A binder for the bacterial ParE-like toxin domain-containing protein faces a problem of mixed chemistry. The site is largely helical, with some strand alongside, and its aliphatic and aromatic side chains lie among acidic and basic ones. Covering the nonpolar surface therefore means coming close to charges of both signs.

Target sequence: MKIARTRSFKKEYEKLEVMMRDAVDKKLILLLKNSRHPSLRFKKVKGHAGIWEISITMHYRLLLLIEDNCYTMLRIGTHDILNKI

The starting binder, a nanobody: QVQLQESGGGLVQAGGSLRLSCVASGRTTGSFVYVWFRQAPGKERKFVAAIFRGITYSAESVKGRFTISRDNAKNTVHLQMNSLKPEDTAVYYCHSGKRFFLLLYWGKGTQVTVSS

Modelled complex:
């Protein structure tokens, strides 16, 4: 399994407060441990093959692309990031 | 740069124990993530356990049998593996980084072979 990220994700992630960055990192570890964990709310993004969403908090979402055991972090932000893909 | 070296693998009978170590050379911080993965022959690399800010995580397949711990003073992470089973046979890799998505200082792996 490979883990990658886009430049957009890196930029968005680096703008987050430290506590939000830690929350993102904990959720990504949880995704590796158990993708069915309820707090992830892990689901496919309609209309975008291979794109998945996880919930970081009530308002923050992470979008990732899953292809051939490569997890690519695409975007992190509020739910309006779905309009930017 | 950080270099990682795994050690402690070997051949053990089912039901036995091993303790893996992952030693980081170079500068690390308390915010580093450490993740153990394993890869069986012909299989994909799978998550085993992680430690981040003192919180530990383990795959369901190893829960209760494997314990990850970190010694910040020695820049070392350990994986205590108890009640080993033949299906635990794999090369075990340590990965680390300042941020999960930037991971990727990683070791060369250490072989664990569990005989029935």
């Amino acid at each position: 399994m490979k883990i990658a990220r886009t430049r957009s994700f890196k930029k968005e992630y680096e703008k987050l407060e430290v506590m939000m960055r830690d929350a993102v990192d904990k959720k990504l570890i949880l995704l590796l441990k158990n993708s069915r964990h309820p707090s992830l709310r892990f689901k496919k993004v309609k209309g975008h093959a291979g794109i998945w969403e996880i919930s970081i908090t009530m308002h923050y979402r992470l979008l990732l692309l899953i292809e051939d055991n490569c997890y690519t972090m695409l975007r992190i932000g509020t739910h309006d990031i779905l309009n930017k893909i | 740069q950080v270099q990682l070296q795994e050690s402690g693998g070997g051949l053990v009978q089912a039901g036995g124990s091993l303790r893996l170590s992952c030693v980081a050379s170079g500068r690390t911080t308390g915010s580093f993530v450490y993740v153990w993965f394993r890869q069986a022959p012909g299989k994909e690399r799978k998550f085993v356990a992680a430690i981040f800010r003192g919180i530990t995580y383990s795959a369901e397949s190893v829960k209760g049998r494997f314990t990850i711990s970190r010694d910040n003073a020695k820049n070392t992470v350990h994986l205590q593996m108890n009640s080993l089973k033949p299906e635990d046979t794999a090369v075990y890799y340590c990965h680390s980084g300042k941020r999960f998505f930037l991971l990727l200082y990683w070791g060369k792996g250490t072989q664990v072979t569990v005989s029935s």

Every structure here is predicted, and every verdict on binding is computed from those models, not measured. Residues are numbered sequentially along each chain, not by an antibody scheme. Each candidate is built from the best design so far and compared with it.

Q: What do S58Y in CDR2 and R99G in CDR3 do to the starting design?

A: Predicted binding is improved. Binder Arg99 lay against target Tyr13 but close to the like charge of target Arg21, whereas Gly99 only grazes target Tyr13 and Asp25. Binder Tyr58 loses the backbone hydrogen bond that serine made to target Lys33. Relief of charge repulsion is a plausible cause, though neither substitution is isolated. Both are carried forward.

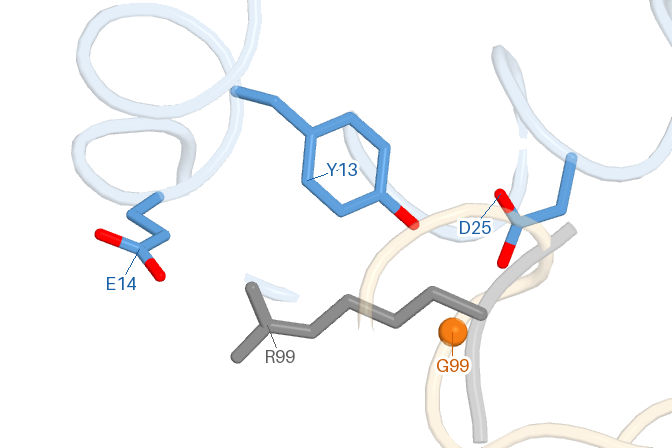
R99G, with the old side chain in gray, the new residue in orange, and target Tyr13, Glu14 and Asp25 in blue. Here and below, any dashes link polar atoms that lie close in one sampled model; the description keeps to bonds found in a majority of the models.

Q: How does L102A, in CDR3, affect the complex?

A: Predicted binding is essentially unchanged. The leucine rested against target Lys10, Tyr13 and Glu14, while alanine makes no lasting contact, so those interactions seem to contribute little at this stage. The binder keeps Leu102.

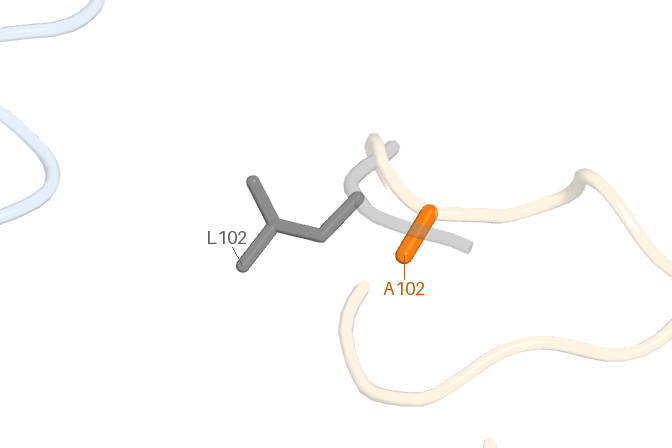
L102A, with the old binder laid onto the new pose and no target residue close enough to draw.

Q: What follows from F52L in CDR2?

A: Predicted affinity increases. Leucine keeps the phenylalanine's contacts with target Asp25, Lys26 and Ile29 and gives up Asp22. Elsewhere, binder Ala50 meets target Ile29, and binder Phe100 and Phe101 gain backbone hydrogen bonds to target Tyr13. The smaller side chain may let the loops settle more closely. Leu52 is kept.

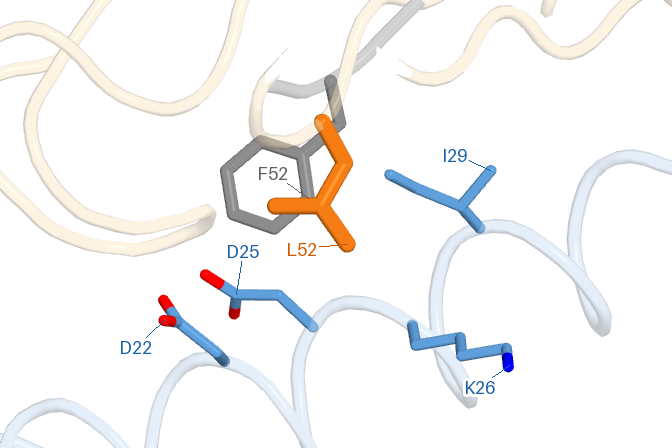
F52L beside target Asp22, Asp25, Lys26 and Ile29.

Q: F101T puts a small polar residue into CDR3. What is the result?

A: It is predicted to destabilize the complex. Binder Phe101 occupies a largely hydrophobic pocket formed by target Ile3, Arg5, Phe9, Tyr13, Leu28 and Met73. Of these, threonine reaches only Phe9, probably leaving much of the pocket unfilled. The candidate is dropped.

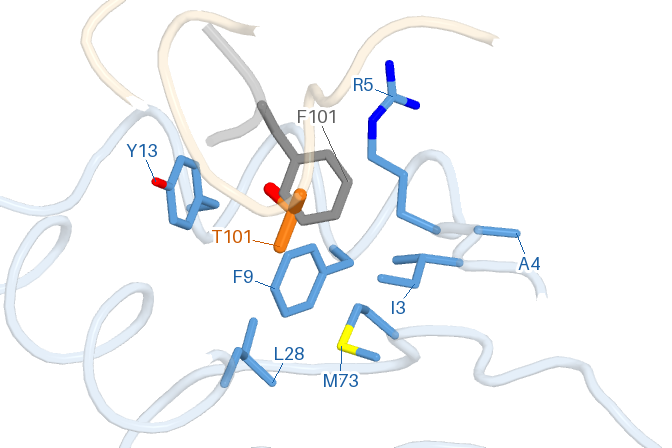
F101T among target Ile3, Arg5, Phe9, Tyr13, Leu28 and Met73.

Q: How does a candidate with Y57F in CDR2 and L102K in CDR3 fare?

A: Predicted binding is greatly reduced. Binder Phe57 retains the tyrosine's contacts with target Ile29 and Leu30 and adds Lys26. Binder Leu102, by now lying against target Tyr13 and Arg21, gives way to a lysine that only brushes target Glu14, and binder Phe101 loses its backbone hydrogen bond. The losses point toward the lysine, but this pair alone cannot assign blame. Neither is kept.

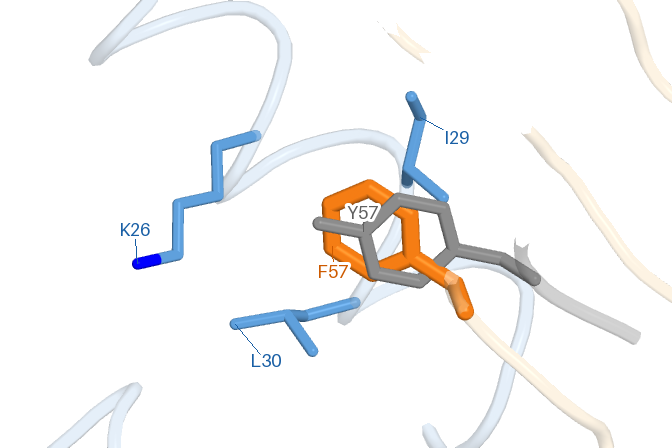
Y57F beside target Lys26, Ile29 and Leu30.

Q: What if the reversion L52F is combined with F101N and L102Q?

A: Predicted affinity stays about level. Binder Phe52 regains target Asp22, and binder Gln102 has no stable partner. Binder Asn101 gives up most of the pocket, but forms a backbone hydrogen bond to target Arg5 and touches target Lys10 and Tyr13. These may compensate, although the contacts do not fully explain the result. The best design so far stands.

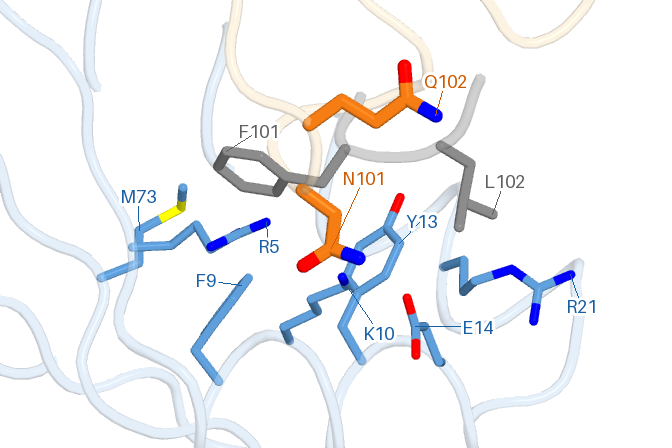
F101N and L102Q with target Arg5, Phe9, Lys10, Tyr13, Glu14, Arg21 and Met73.

Q: What comes of G54E and Y57F in CDR2, together with K98R in CDR3?

A: The trio is predicted to stabilize the complex. Binder Phe57, lacking the tyrosine hydroxyl, again adds target Lys26 to Ile29 and Leu30, perhaps by lying along the lysine's nonpolar stem. Before and after, binder position 54 has no lasting contact and position 98 only skims target Arg21. Phe57 shows the clearest change, but the credit cannot be divided. All three are carried forward.

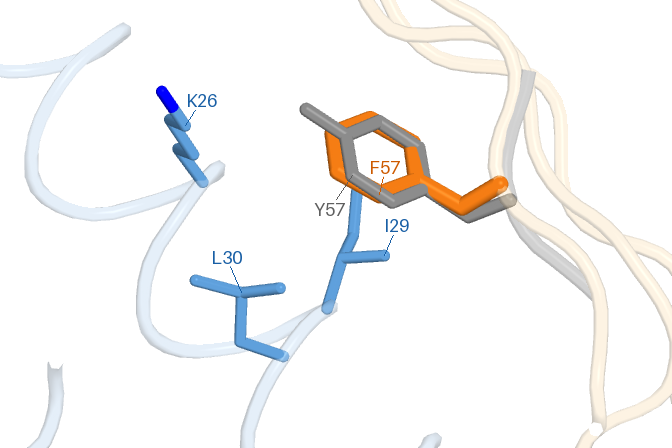
Y57F with target Lys26, Ile29 and Leu30.

Q: V33L, R53Y and L103D alter CDR1, CDR2 and CDR3 respectively. What is their joint effect?

A: They are computed to be unfavorable. Binder Arg53 formed a salt bridge with target Asp22, which tyrosine replaces with a neutral hydrogen bond. Binder Leu33 reaches target Ile29, where valine only grazed target Asp25, and binder position 103 stays out of steady contact. Losing the charge pair may matter, as may the loss of binder Phe101's backbone hydrogen bond. None is adopted.

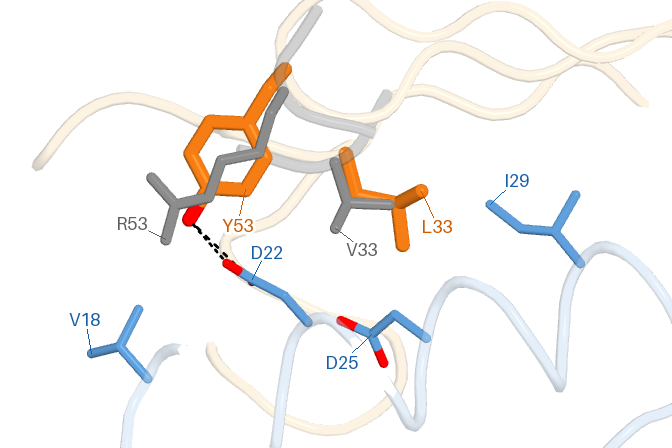
R53Y and V33L near target Val18, Asp22, Asp25 and Ile29.

Q: What happens with Y58N and F101L?

A: Predicted affinity decreases sharply. Binder position 58 remains at the fringe of target Lys33. Binder Leu101 stays in the pocket but misses target Ile3 and Met73, and the binder's framework residues Phe37 and Phe47 lose target Leu32 and Lys33 respectively. Leucine may fill the pocket less well than a flat ring, though it is not tested alone. The pair is discarded.

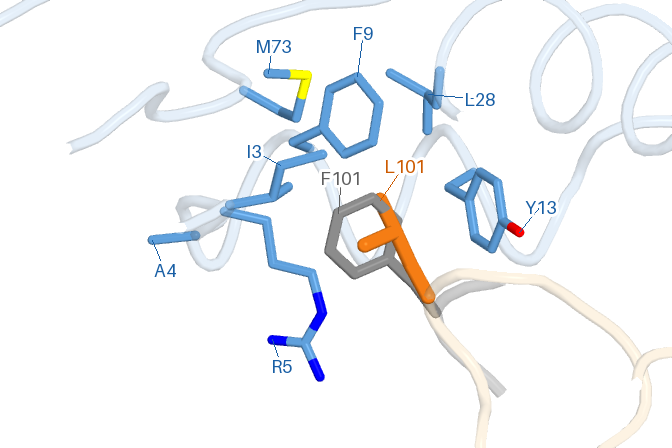
F101L among target Ile3, Arg5, Phe9, Tyr13, Leu28 and Met73.

Q: V33I adds one carbon to a CDR1 side chain. What does that do?

A: It is computed to be roughly neutral. Isoleucine reaches target Ile29, in place of valine's glancing contact with target Asp25. Since binder Phe47, Ala50 and Phe57 already surround that target isoleucine, further cover may add little. The binder retains Val33.

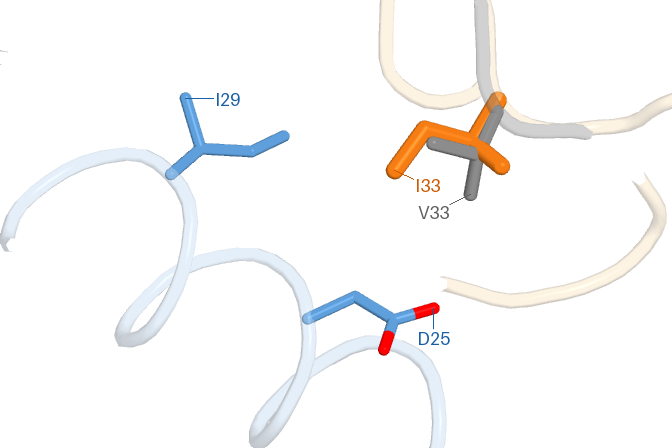
V33I beside target Asp25 and Ile29.

Q: How does the complex respond to G99F, F100N and F101W, consecutive substitutions in CDR3?

A: Predicted binding is reduced, and the pose shifts. Binder Phe99 takes over target Leu28 and Leu32 from the former Phe100, while binder Asn100 hydrogen bonds to target Arg5 and Glu14. Binder Trp101 lies outside the pocket, just brushing target Glu14. The rearranged loop seems to replace one buried ring but not the other. The candidate is set aside.

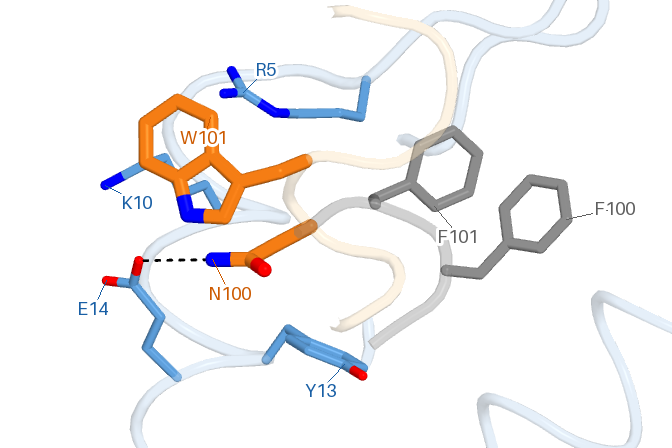
F100N and F101W near target Arg5, Lys10, Tyr13 and Glu14, with the old binder laid onto the new pose.

Q: What is the effect of R53K, Y58D and F101L?

A: The set is computed to be strongly unfavorable. Binder Lys53 preserves the salt bridge to target Asp22, and binder Asp58 gains a backbone hydrogen bond to target Lys33. However, binder Leu101 now has no persistent contact, and its neighbor Phe100 loses target Leu28. The vacated pocket is the likeliest explanation. Nothing is carried forward.

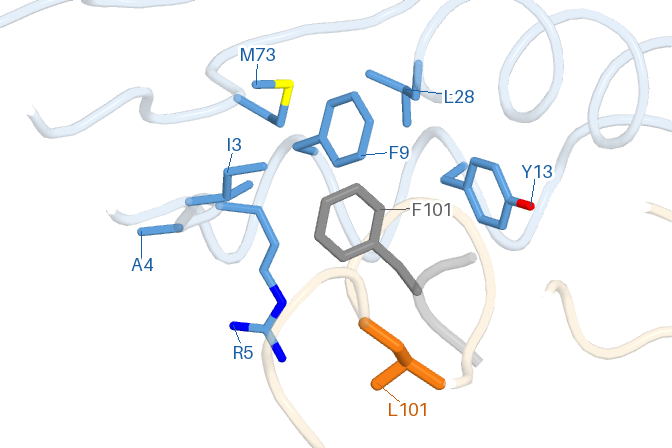
F101L with target Ile3, Arg5, Phe9, Tyr13, Leu28 and Met73.

Q: Suppose V33I is paired with L102K. What then?

A: Predicted affinity decreases by a large margin. Binder Ile33 leans on target Asp25, but binder Lys102 abandons the leucine's contacts with target Tyr13 and Arg21. Binder Phe101 also loses target Met73 and its backbone hydrogen bond. Because V33I alone was about neutral, the lysine is the probable cause. The pair is dropped.

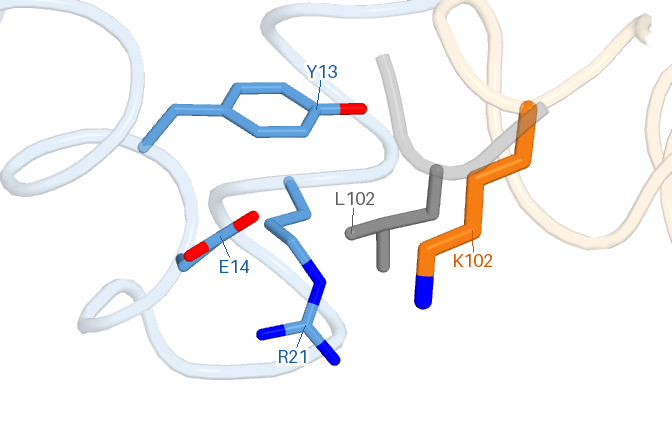
L102K near target Tyr13, Glu14 and Arg21.

Q: How do Y58W, F100L and F101W fare together?

A: They are predicted to destabilize the complex severely. Binder Trp58 gains a backbone hydrogen bond to target Lys33, but binder Leu100 no longer reaches target Leu28 and Leu32. Binder Trp101 hydrogen bonds to target Asp25 and retains only Ile3 and Leu28 of the target pocket. Shape seems to matter as well as hydrophobicity, though the individual effects are unresolved. None is kept.

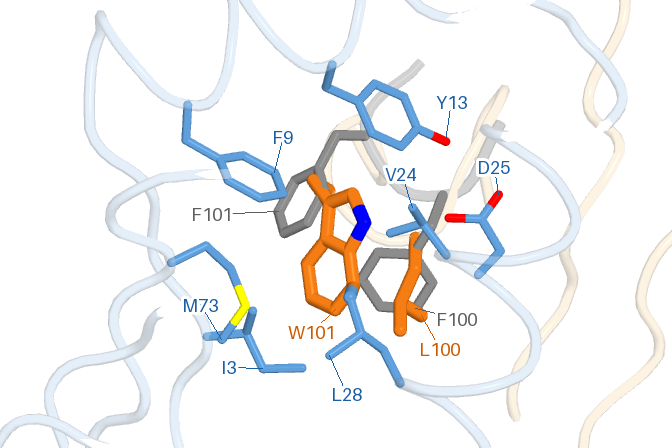
F101W and F100L among target Ile3, Phe9, Tyr13, Asp25, Leu28 and Met73.

Q: What does L102K do by itself?

A: Predicted binding is greatly reduced. The lysine finds no stable partner, the leucine's contacts with target Tyr13 and Arg21 vanish, and binder Phe101 loses its backbone hydrogen bond to that tyrosine. Alanine was tolerated here in an earlier design, as was glutamine in combination, so lost packing seems insufficient as an explanation. A positive charge near target Arg21 may unsettle the loop. The binder keeps Leu102.

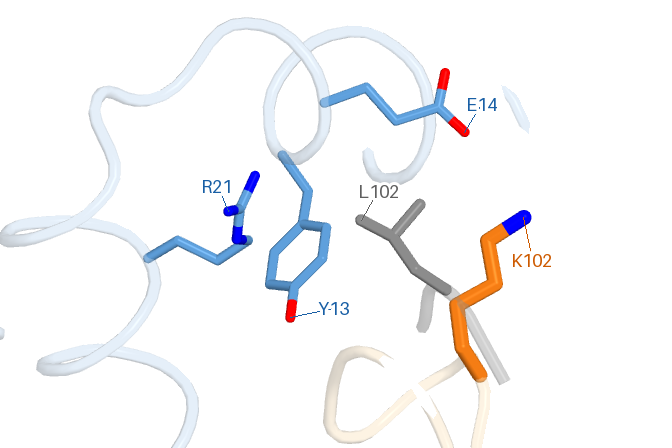
L102K beside target Tyr13, Glu14 and Arg21.

Q: What results from T29V in CDR1?

A: Predicted affinity decreases. Neither threonine nor valine makes lasting contact with the target. Binder Phe100 stops resting against target Asp25, but the contacts offer no clear link to the substitution. It is not adopted.

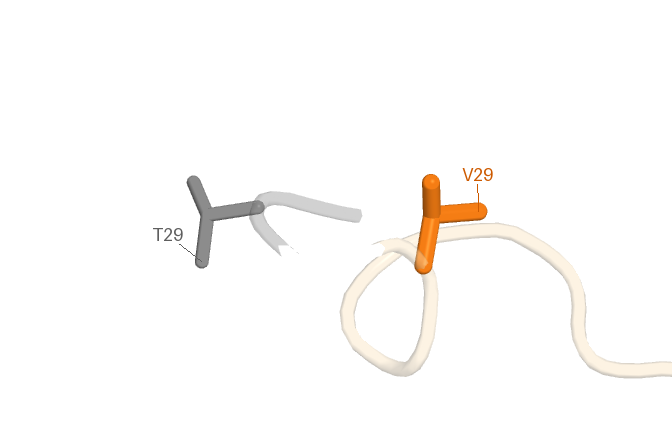
T29V, with the old binder laid onto the new pose and no target residue near enough to show.

Q: How does S31P in CDR1 combine with L102K?

A: The pair is computed to be highly unfavorable. Binder position 31 has no steady contact as serine or proline. Binder Lys102 again leaves target Tyr13 and Arg21, and binder Phe100 and Phe101 both lose their backbone hydrogen bonds to that tyrosine. The lysine alone could account for this outcome. Both are discarded.

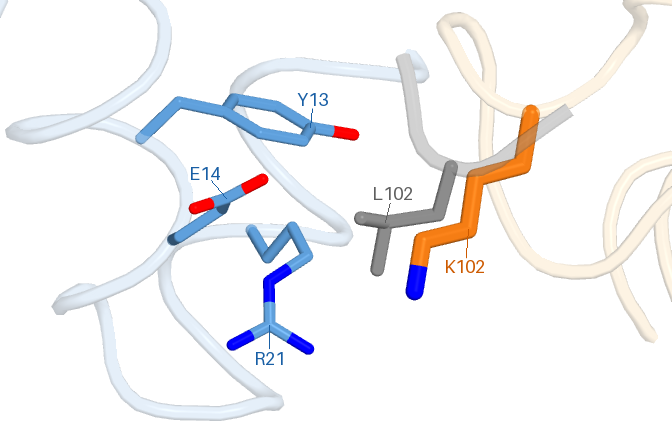
L102K with target Tyr13, Glu14 and Arg21.

Q: What about T28G and V33I, both in CDR1?

A: Predicted binding is practically unchanged. Binder position 28 has no regular target partner either way, and binder Ile33 once more meets target Ile29 without evident benefit. The best design so far is retained.

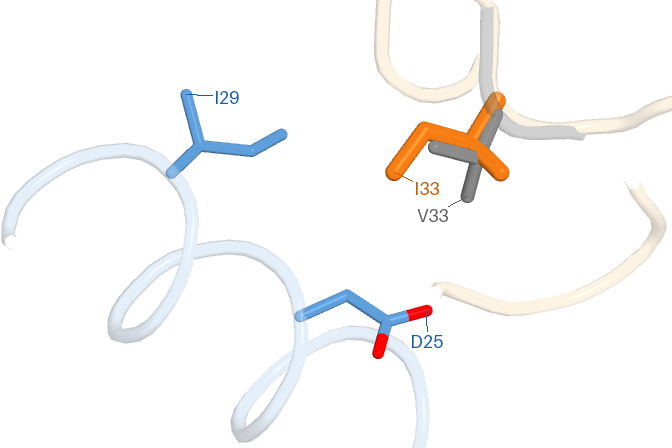
V33I near target Asp25 and Ile29.

Q: How does I55E in CDR2 combine with L102K?

A: Predicted affinity is about the same as for the best design so far. Binder Glu55 forms a salt bridge with target Lys26, where isoleucine had no lasting contact. Binder Lys102 still lacks a partner, but the backbone hydrogen bonds to target Tyr13 survive. Since L102K alone was computed to be very costly in the same design, I55E appears to offset it, plausibly through the new charge pair. Neither is carried forward.

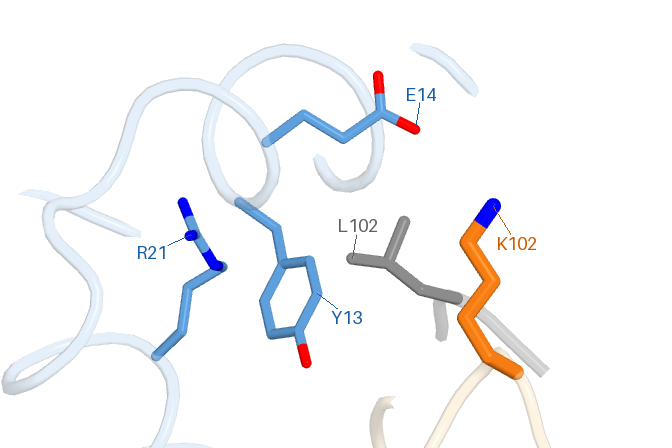
L102K alongside target Tyr13, Glu14 and Arg21.

The best design overall carries F52L, G54E, Y57F, S58Y, K98R and R99G. Its predicted binding is greatly improved over the start, and its interface is modelled with confidence.

Final sequence: QVQLQESGGGLVQAGGSLRLSCVASGRTTGSFVYVWFRQAPGKERKFVAAILREITFYAESVKGRFTISRDNAKNTVHLQMNSLKPEDTAVYYCHSGRGFFLLLYWGKGTQVTVSS

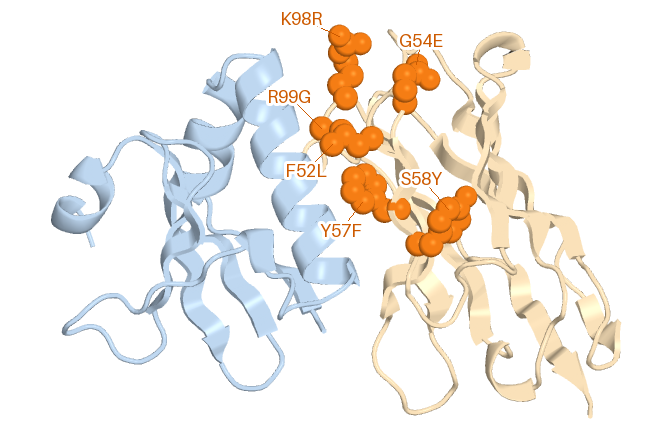
The whole final complex, with the target in pale blue, the binder in pale orange and the side chains that differ from the start as orange spheres.

The predictions favor a binder anchored by phenylalanines in CDR3. Binder Phe100 covers target Asp25, Leu28 and Leu32, binder Phe101 fills the pocket around target Ile3, Phe9 and Met73, and both make backbone hydrogen bonds to target Tyr13. Every candidate replacing either has reduced predicted binding, except one neutral combination containing F101N. On either side of them, the favored design has glycine at 99 and leucine at 102, where alanine was also tolerated.

Along the target helix from Asp22 to Lys33, the models favor leucine over phenylalanine at binder position 52. They retain binder Phe37, Phe47, Ala50 and Phe57 as nonpolar cover, with a positive residue at 53 facing target Asp22. A glutamate at binder position 55, facing target Lys26, looks promising but is untested alone.

The predictions argue against leaving the pocket unfilled, and against positive charge near target Arg21, most clearly at binder position 102 and possibly at 99. Extra bulk at binder position 33 brings no computed gain, and even a residue outside the contact surface, such as binder Thr29, cannot be assumed free to change.